The target is a head-tail adaptor protein from Mesorhizobium: MTGAGDLDRRIELQSATINNSADYNEEVLTWATYASPWAKMEFHSSTESEASARQYAEMGLFFTIRWRPGVDPKHRLIFEDGTYEILGRPREIGRRQFLKLQARLIE

The starting binder is a nanobody: QVQLVESGGGLVQPGGSLRLSCAASRSISGPYSVGWYRQAPGKERESVASHLSSGYLYYADSVKGRFTISRDNAKNTVYLQMNSLKPEDTAVYYCTTTNLRKDTISWGQGTQVTVSS

Predicted complex (target, then binder):
Amino acid sequence: MTGAGDLDRRIELQSATINNSADYNEEVLTWATYASPWAKMEFHSSTESEASARQYAEMGLFFTIRWRPGVDPKHRLIFEDGTYEILGRPREIGRRQFLKLQARLIE
Amino acid sequence: QVQLVESGGGLVQPGGSLRLSCAASRSISGPYSVGWYRQAPGKERESVASHLSSGYLYYADSVKGRFTISRDNAKNTVYLQMNSLKPEDTAVYYCTTTNLRKDTISWGQGTQVTVSS
Repeated sequence: MTGAGDLDRRIELQSATINNSADYNEEVLTWATYASPWAKMEFHSSTESEASARQYAEMGLFFTIRWRPGVDPKHRLIFEDGTYEILGRPREIGRRQFLKLQARLIE
Repeated sequence: QVQLVESGGGLVQPGGSLRLSCAASRSISGPYSVGWYRQAPGKERESVASHLSSGYLYYADSVKGRFTISRDNAKNTVYLQMNSLKPEDTAVYYCTTTNLRKDTISWGQGTQVTVSS
């Protein structure tokens, strides 16, 4: 039940490159935004109790965007002030109409 | 910081198998992804396999079906089982960890894998 009008939140999709650092065996990842699509945000499951708050932290949020190639589980997602890791392979909906991303807050 | 020590490299004939091990100096659970990169002479480092913090397993197309990443949490050890090895797999293999909170990647010293008839 996702239409274009349901995509009312903004996210950033980011990929990383590895840059040298001063540390001997440690390098820095530089993240860059490659797309800023509109998304529908949903909680993983409907919950109204604090007993489920731990489940939110473990399972994260769903973001549905218009289909696009190149979204990879190694990428990350920025939503409002939060940085999210992508949980697994994005799921295609409706023969290249939409992608559904599961994401979990880092930190 | 995490110190990483690889072992298990060596010389093997085409079609053979090797199991690489990577011992981490401390727990790498939580916001860490672990993985393996390789670098052949004259080429850029490339990601071979990753065990993302989410639990997702990534493999480069060139090794899918032949390589398997795993880990043993009790031993803080990451493994790469390499089967059906080809001369194109010849490279130095590096164990890595990526700290998602610090945006850093840590490297081991590397272990040489040579696949030659």

The target's site combines strand residues (I18, E26 to L29, W31, R76, E85, R104) with loop residues, including N25, D72 to H75, L87 to R89, I106 and E107. The nanobody, numbered sequentially rather than by an antibody scheme, lays CDR3 along the E27 strand and CDR2 against the P73 and G88 loops. All structures and binding effects here are computed and would need confirming by experiment.

Each variant mutates the working design, the best nanobody so far, and is compared with it.

Problem: Binder Y58 in CDR2 rests on target K74. D103 in CDR3 pairs backbones with target L29, hydrogen-bonds to W31 and forms a salt bridge with R76. What do Y58→S and D103→E do to the predicted strength of the complex?

Solution: Nothing notable, so neither is kept. S58 has no steady contact and E103 loses W31, but the backbone pairing and salt bridge survive, which may be enough.

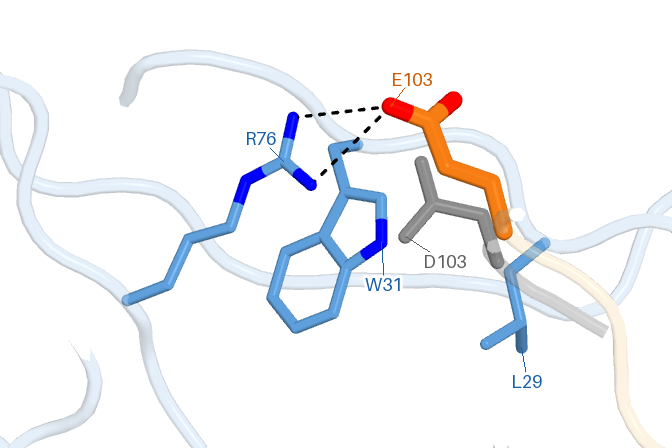
D103→E beside target L29, W31 and R76, with the old side chain gray, the new one orange and target residues blue. The close-ups each come from a single predicted structure, whose polar contacts are dashed; the discussion ignores those that don't recur across predictions.

Problem: Binder S50 in CDR2 has no steady contact, while T104 in CDR3 touches and hydrogen-bonds to target E26. What would you expect S50→I and T104→S to do to binding?

Solution: Probably weaken it, and no reliable pose emerges. Serine keeps threonine's hydroxyl but lacks the branch that favors a strand, though the bulkier I50 could also be responsible.

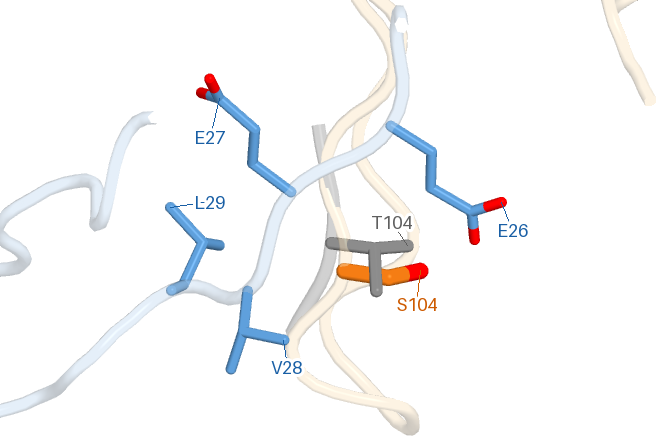
T104→S beside target E26 to L29.

Problem: Binder Y56 in CDR2 lies against target P73, G88 and R89, and S106 in CDR3 grazes N25 and E26. What is the expected affinity change for Y56→D with S106→G?

Solution: A decrease, with the binder's placement uncertain. Aspartate cannot cover a ring's surface, and glycine may loosen CDR3.

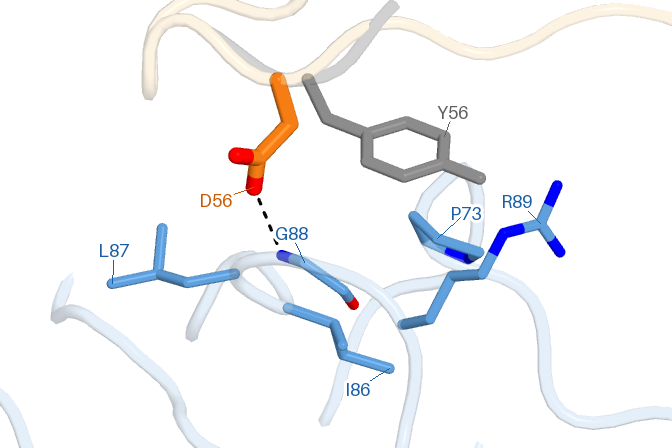
Y56→D near target P73, G88 and R89.

Problem: What does S106→R alone, replacing that light contact with target N25 and E26, do to the modelled strength of the complex?

Solution: Nothing notable, and it is not kept. R106 lies against target E26 and forms a salt bridge, whose benefit may be offset by the cost of shedding water.

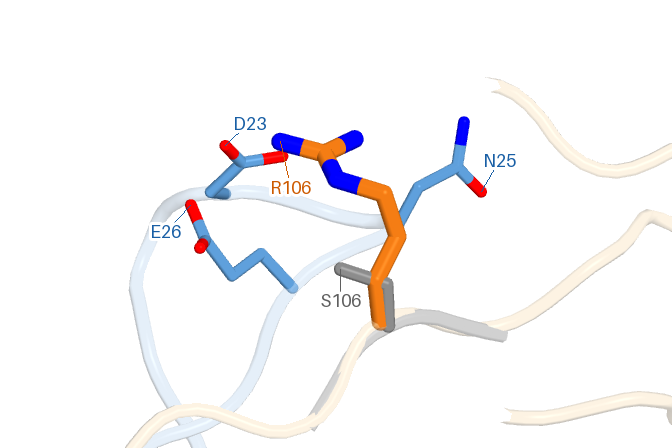
S106→R near target D23, N25 and E26.

Problem: Binder L52 in CDR2 sits on target P73 and K74, while K102 in CDR3 has no steady partner. How would you expect L52→D and K102→N to affect binding?

Solution: They probably weaken it, leaving no dependable model of the complex. A short, charged aspartate seems a poor cover for proline, although K102→N is not tested separately.

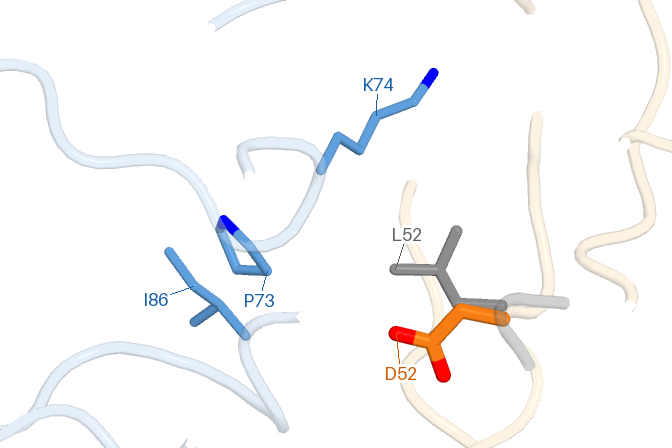
L52→D beside target P73 and K74.

Problem: In CDR3, binder L100 touches target I106, and T104 hydrogen-bonds to E26. What is the expected affinity change for L100→Y with T104→N?

Solution: A decrease, without a settled pose. Tyrosine may crowd its neighbors, or asparagine may suit the strand less well than threonine.

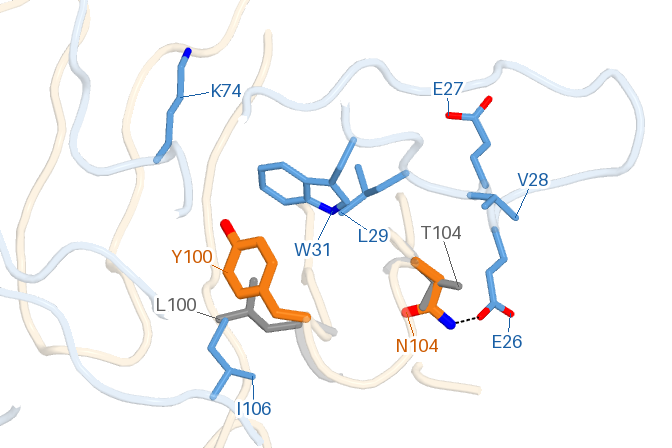
L100→Y and T104→N near target E26, W31 and I106.

Problem: Binder S54 in CDR2 touches target L87, and D103 engages L29, W31 and R76. What do S54→T and D103→V do to the predicted strength of the complex?

Solution: They weaken it, and the docking becomes uncertain. Valine cannot form the salt bridge that both aspartate and glutamate make, a plausible cause, though T54 may contribute.

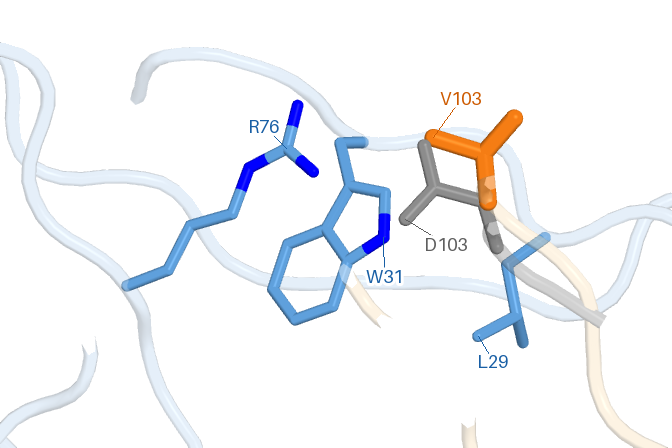
D103→V beside target L29, W31 and R76.

Problem: With binder S54 against target L87 and S106 just reaching N25 and E26, what would you expect from S54→D plus S106→P?

Solution: Probably weaker binding, with no trustworthy pose. Aspartate brings negative charge near target E85, and proline may distort the backbone beside binder W107, which bonds to target N25.

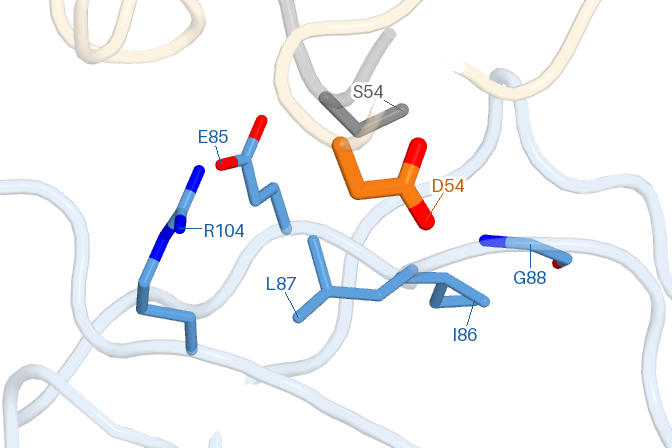
S54→D near target E85, L87 and R104.

Problem: Binder L52 covers target P73 and K74, and Y58 also leans on K74. What is the expected affinity change for L52→Y with Y58→F?

Solution: None to speak of, so neither is kept. Both rings only brush the target. Binder S53 and R101 gain hydrogen bonds to target R104 and the E107 backbone, while framework Y37 leaves target I18, so gains and losses may cancel.

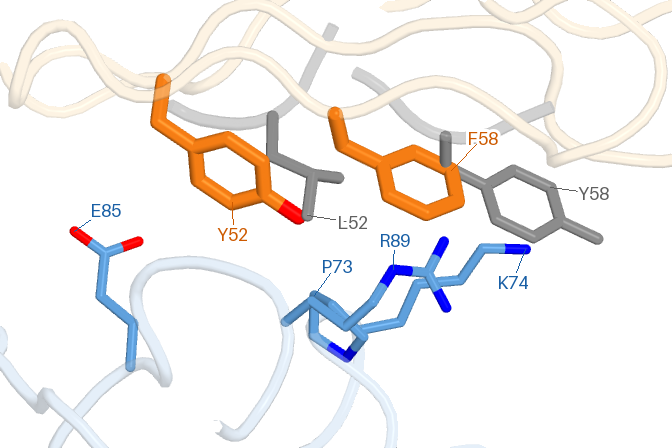
L52→Y and Y58→F near target P73, K74 and R89.

Problem: Binder Y56 spans target P73, G88 and R89, and T104 meets E26. What do Y56→I and T104→R do to the computed strength of the complex?

Solution: They weaken it, and no clear arrangement is found. Arginine might seem suited to target E26, but its length may not fit, or the missing ring at 56 may outweigh any attraction.

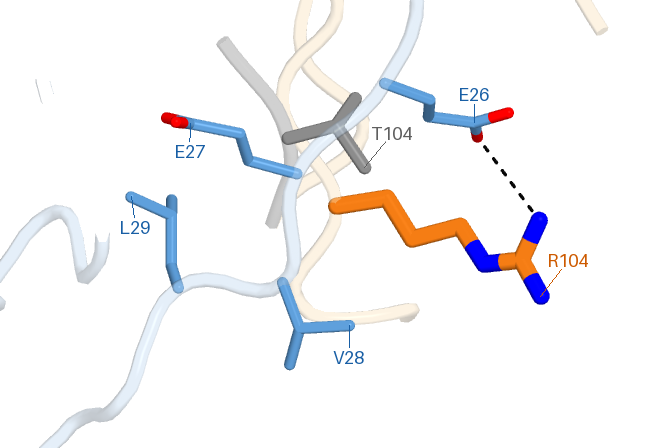
T104→R beside target E26 to L29.

Problem: What would you expect T104→H alone, replacing the hydroxyl that bonds to target E26, to do to binding?

Solution: Probably weaken it, and the pose is unreliable. This isolates position 104. Together with the serine, asparagine and arginine variants, it suggests a preference for threonine's compact, branched shape.

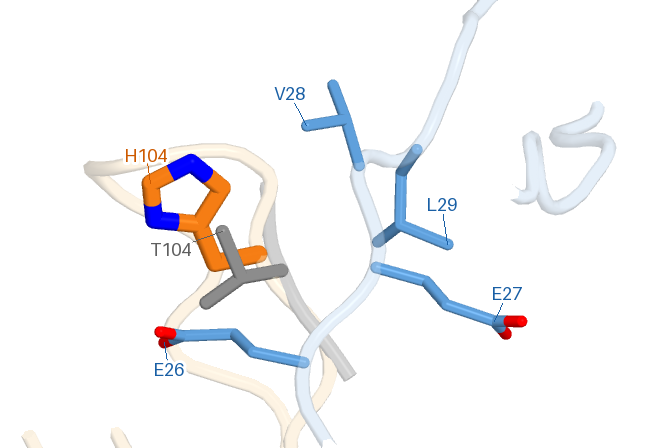
T104→H beside target E26 to L29.

Problem: Binder L52 offers target P73 and K74 a nonpolar surface. What is the expected affinity change for L52→K?

Solution: None to speak of, and leucine stays. K52 hydrogen-bonds to the backbone of target P73 and I86, and binder D61 gains a salt bridge with target R89. Binder Y56 trades P73 for L87, Y58 picks up P73 and Y37 leaves I18, apparently an even exchange.

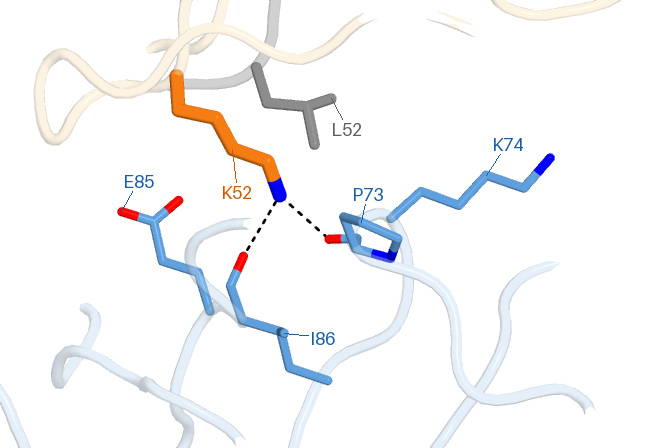
L52→K near target P73, K74 and I86.

Problem: What does L52→M, at the same contact with target P73 and K74, do to the predicted strength of the complex?

Solution: Nothing notable, so it is set aside. Similarly nonpolar, methionine covers the same residues. A new hydrogen bond from binder R101 to the target E107 backbone brings no evident benefit.

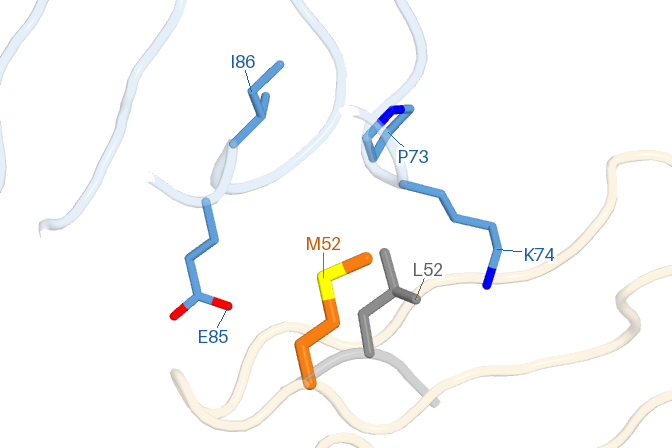
L52→M beside target P73 and K74.

Problem: Binder D103 pairs backbones with target L29 and holds W31 and R76. I105 pairs backbones with E27 and touches I18. What would you expect D103→P and I105→V to do to binding?

Solution: Probably weaken it, with no convincing pose. Proline lacks both a backbone NH and a charge, and valine may reach I18 less well.

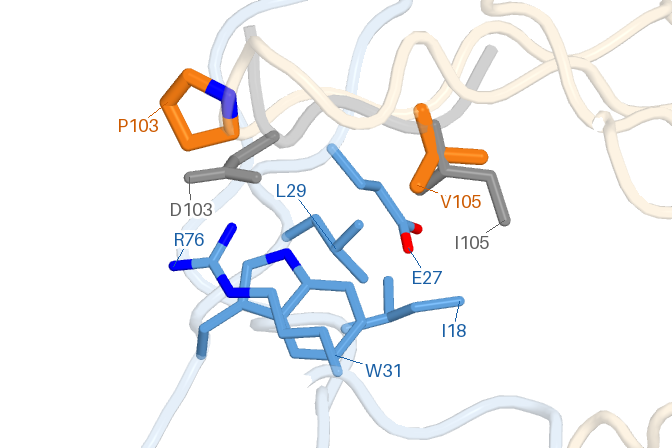
D103→P and I105→V near target I18, E27, L29, W31 and R76.

Problem: Binder S33 in CDR1 has no steady contact, and Y58 rests on target K74. What is the expected affinity change for S33→E with Y58→Q?

Solution: An increase, and both enter the working design. Q58 still touches K74 and adds a hydrogen bond to target D72, which neither serine nor phenylalanine makes. E33 only grazes K74 but complements its charge. Either may help, even as binder Y37 leaves target I18.

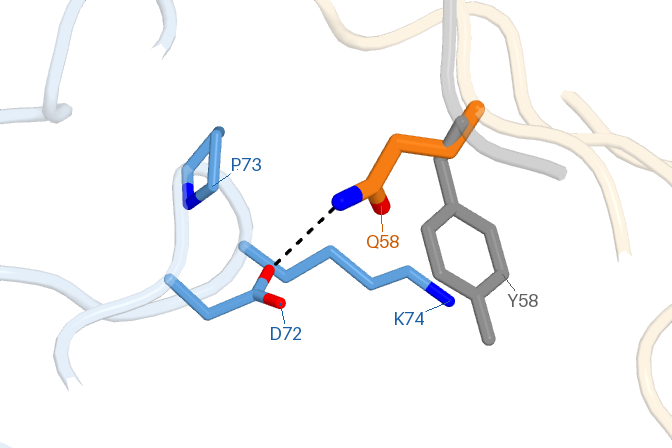
Y58→Q beside target D72, P73 and K74.

Problem: Binder L100 now only skims target E85 and I106, as S106 does N25 and E26. What do L100→R and S106→R do to the modelled strength of the complex?

Solution: They strengthen it, and both are kept. R100 lies against target W31, and R106 forms salt bridges with target D23 and E26. Since S106→R alone changed little earlier, the gain may come from R100 or depend on the combination.

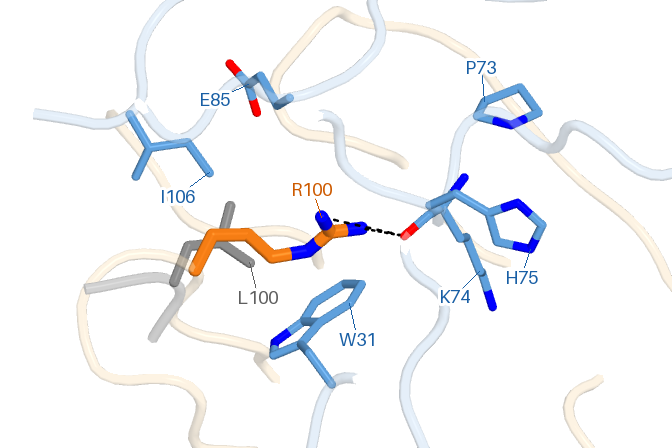
L100→R near target W31, P73, E85 and I106.

Problem: Binder L52 still sits on target P73 and K74. What would you expect L52→F to do to binding?

Solution: Probably strengthen it, and it is kept. F52 covers the same pair, while binder R100 gains a hydrogen bond to the target P73 backbone and contact with I106. Binder S53 switches its hydrogen bond from target E85 to R104, and binder S47 and S54 release K74 and L87, respectively. A flat ring may suit proline well. Tyrosine's lack of benefit could reflect its hydroxyl or the different surrounding residues.

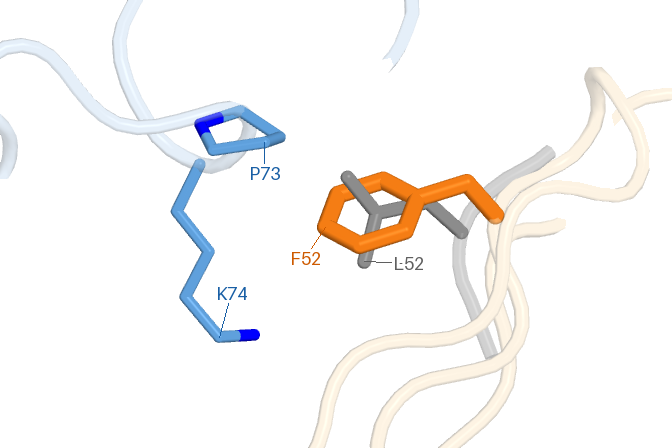
L52→F beside target P73 and K74.

The best design overall carries S33→E, L52→F, Y58→Q, L100→R and S106→R: QVQLVESGGGLVQPGGSLRLSCAASRSISGPYEVGWYRQAPGKERESVASHFSSGYLQYADSVKGRFTISRDNAKNTVYLQMNSLKPEDTAVYYCTTTNRRKDTIRWGQGTQVTVSS

It is predicted to bind far better than the start, with moderate confidence in the interface.

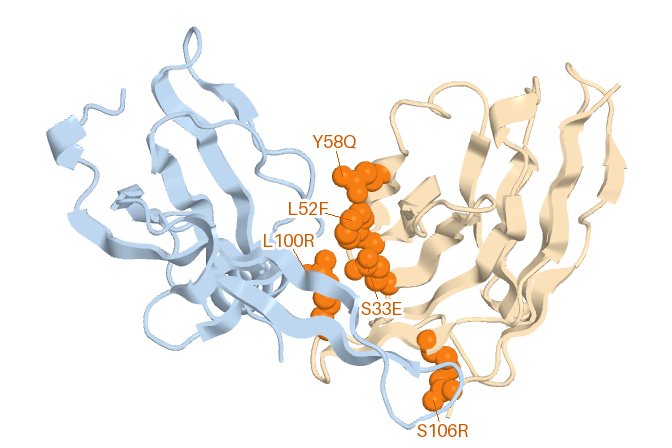
The final complex, with the target pale blue, the binder pale orange and side chains that differ from the start as orange spheres.

For this target, the predictions favor a CDR3 that pairs backbones with target N25, E27 and L29. Along it, they favor an acid at binder 103 for target R76, threonine at 104 beside E26, and nonpolar I105 and W107 over I18. Arginines at binder 100 and 106, favored together, reach the target P73 backbone and E26, while framework R45 pairs with target E27.

Around target P73 and K74, they favor phenylalanine at binder 52 and tyrosine at 56, with E33 forming a salt bridge to K74, S50 hydrogen-bonding to it, and Q58 hydrogen-bonding to target D72. They argue most directly against replacing binder T104. On evidence from paired mutations only, they also disfavor losing the acid at 103 or the ring at 56, aspartate at 52 or 54, and glycine or proline at 106.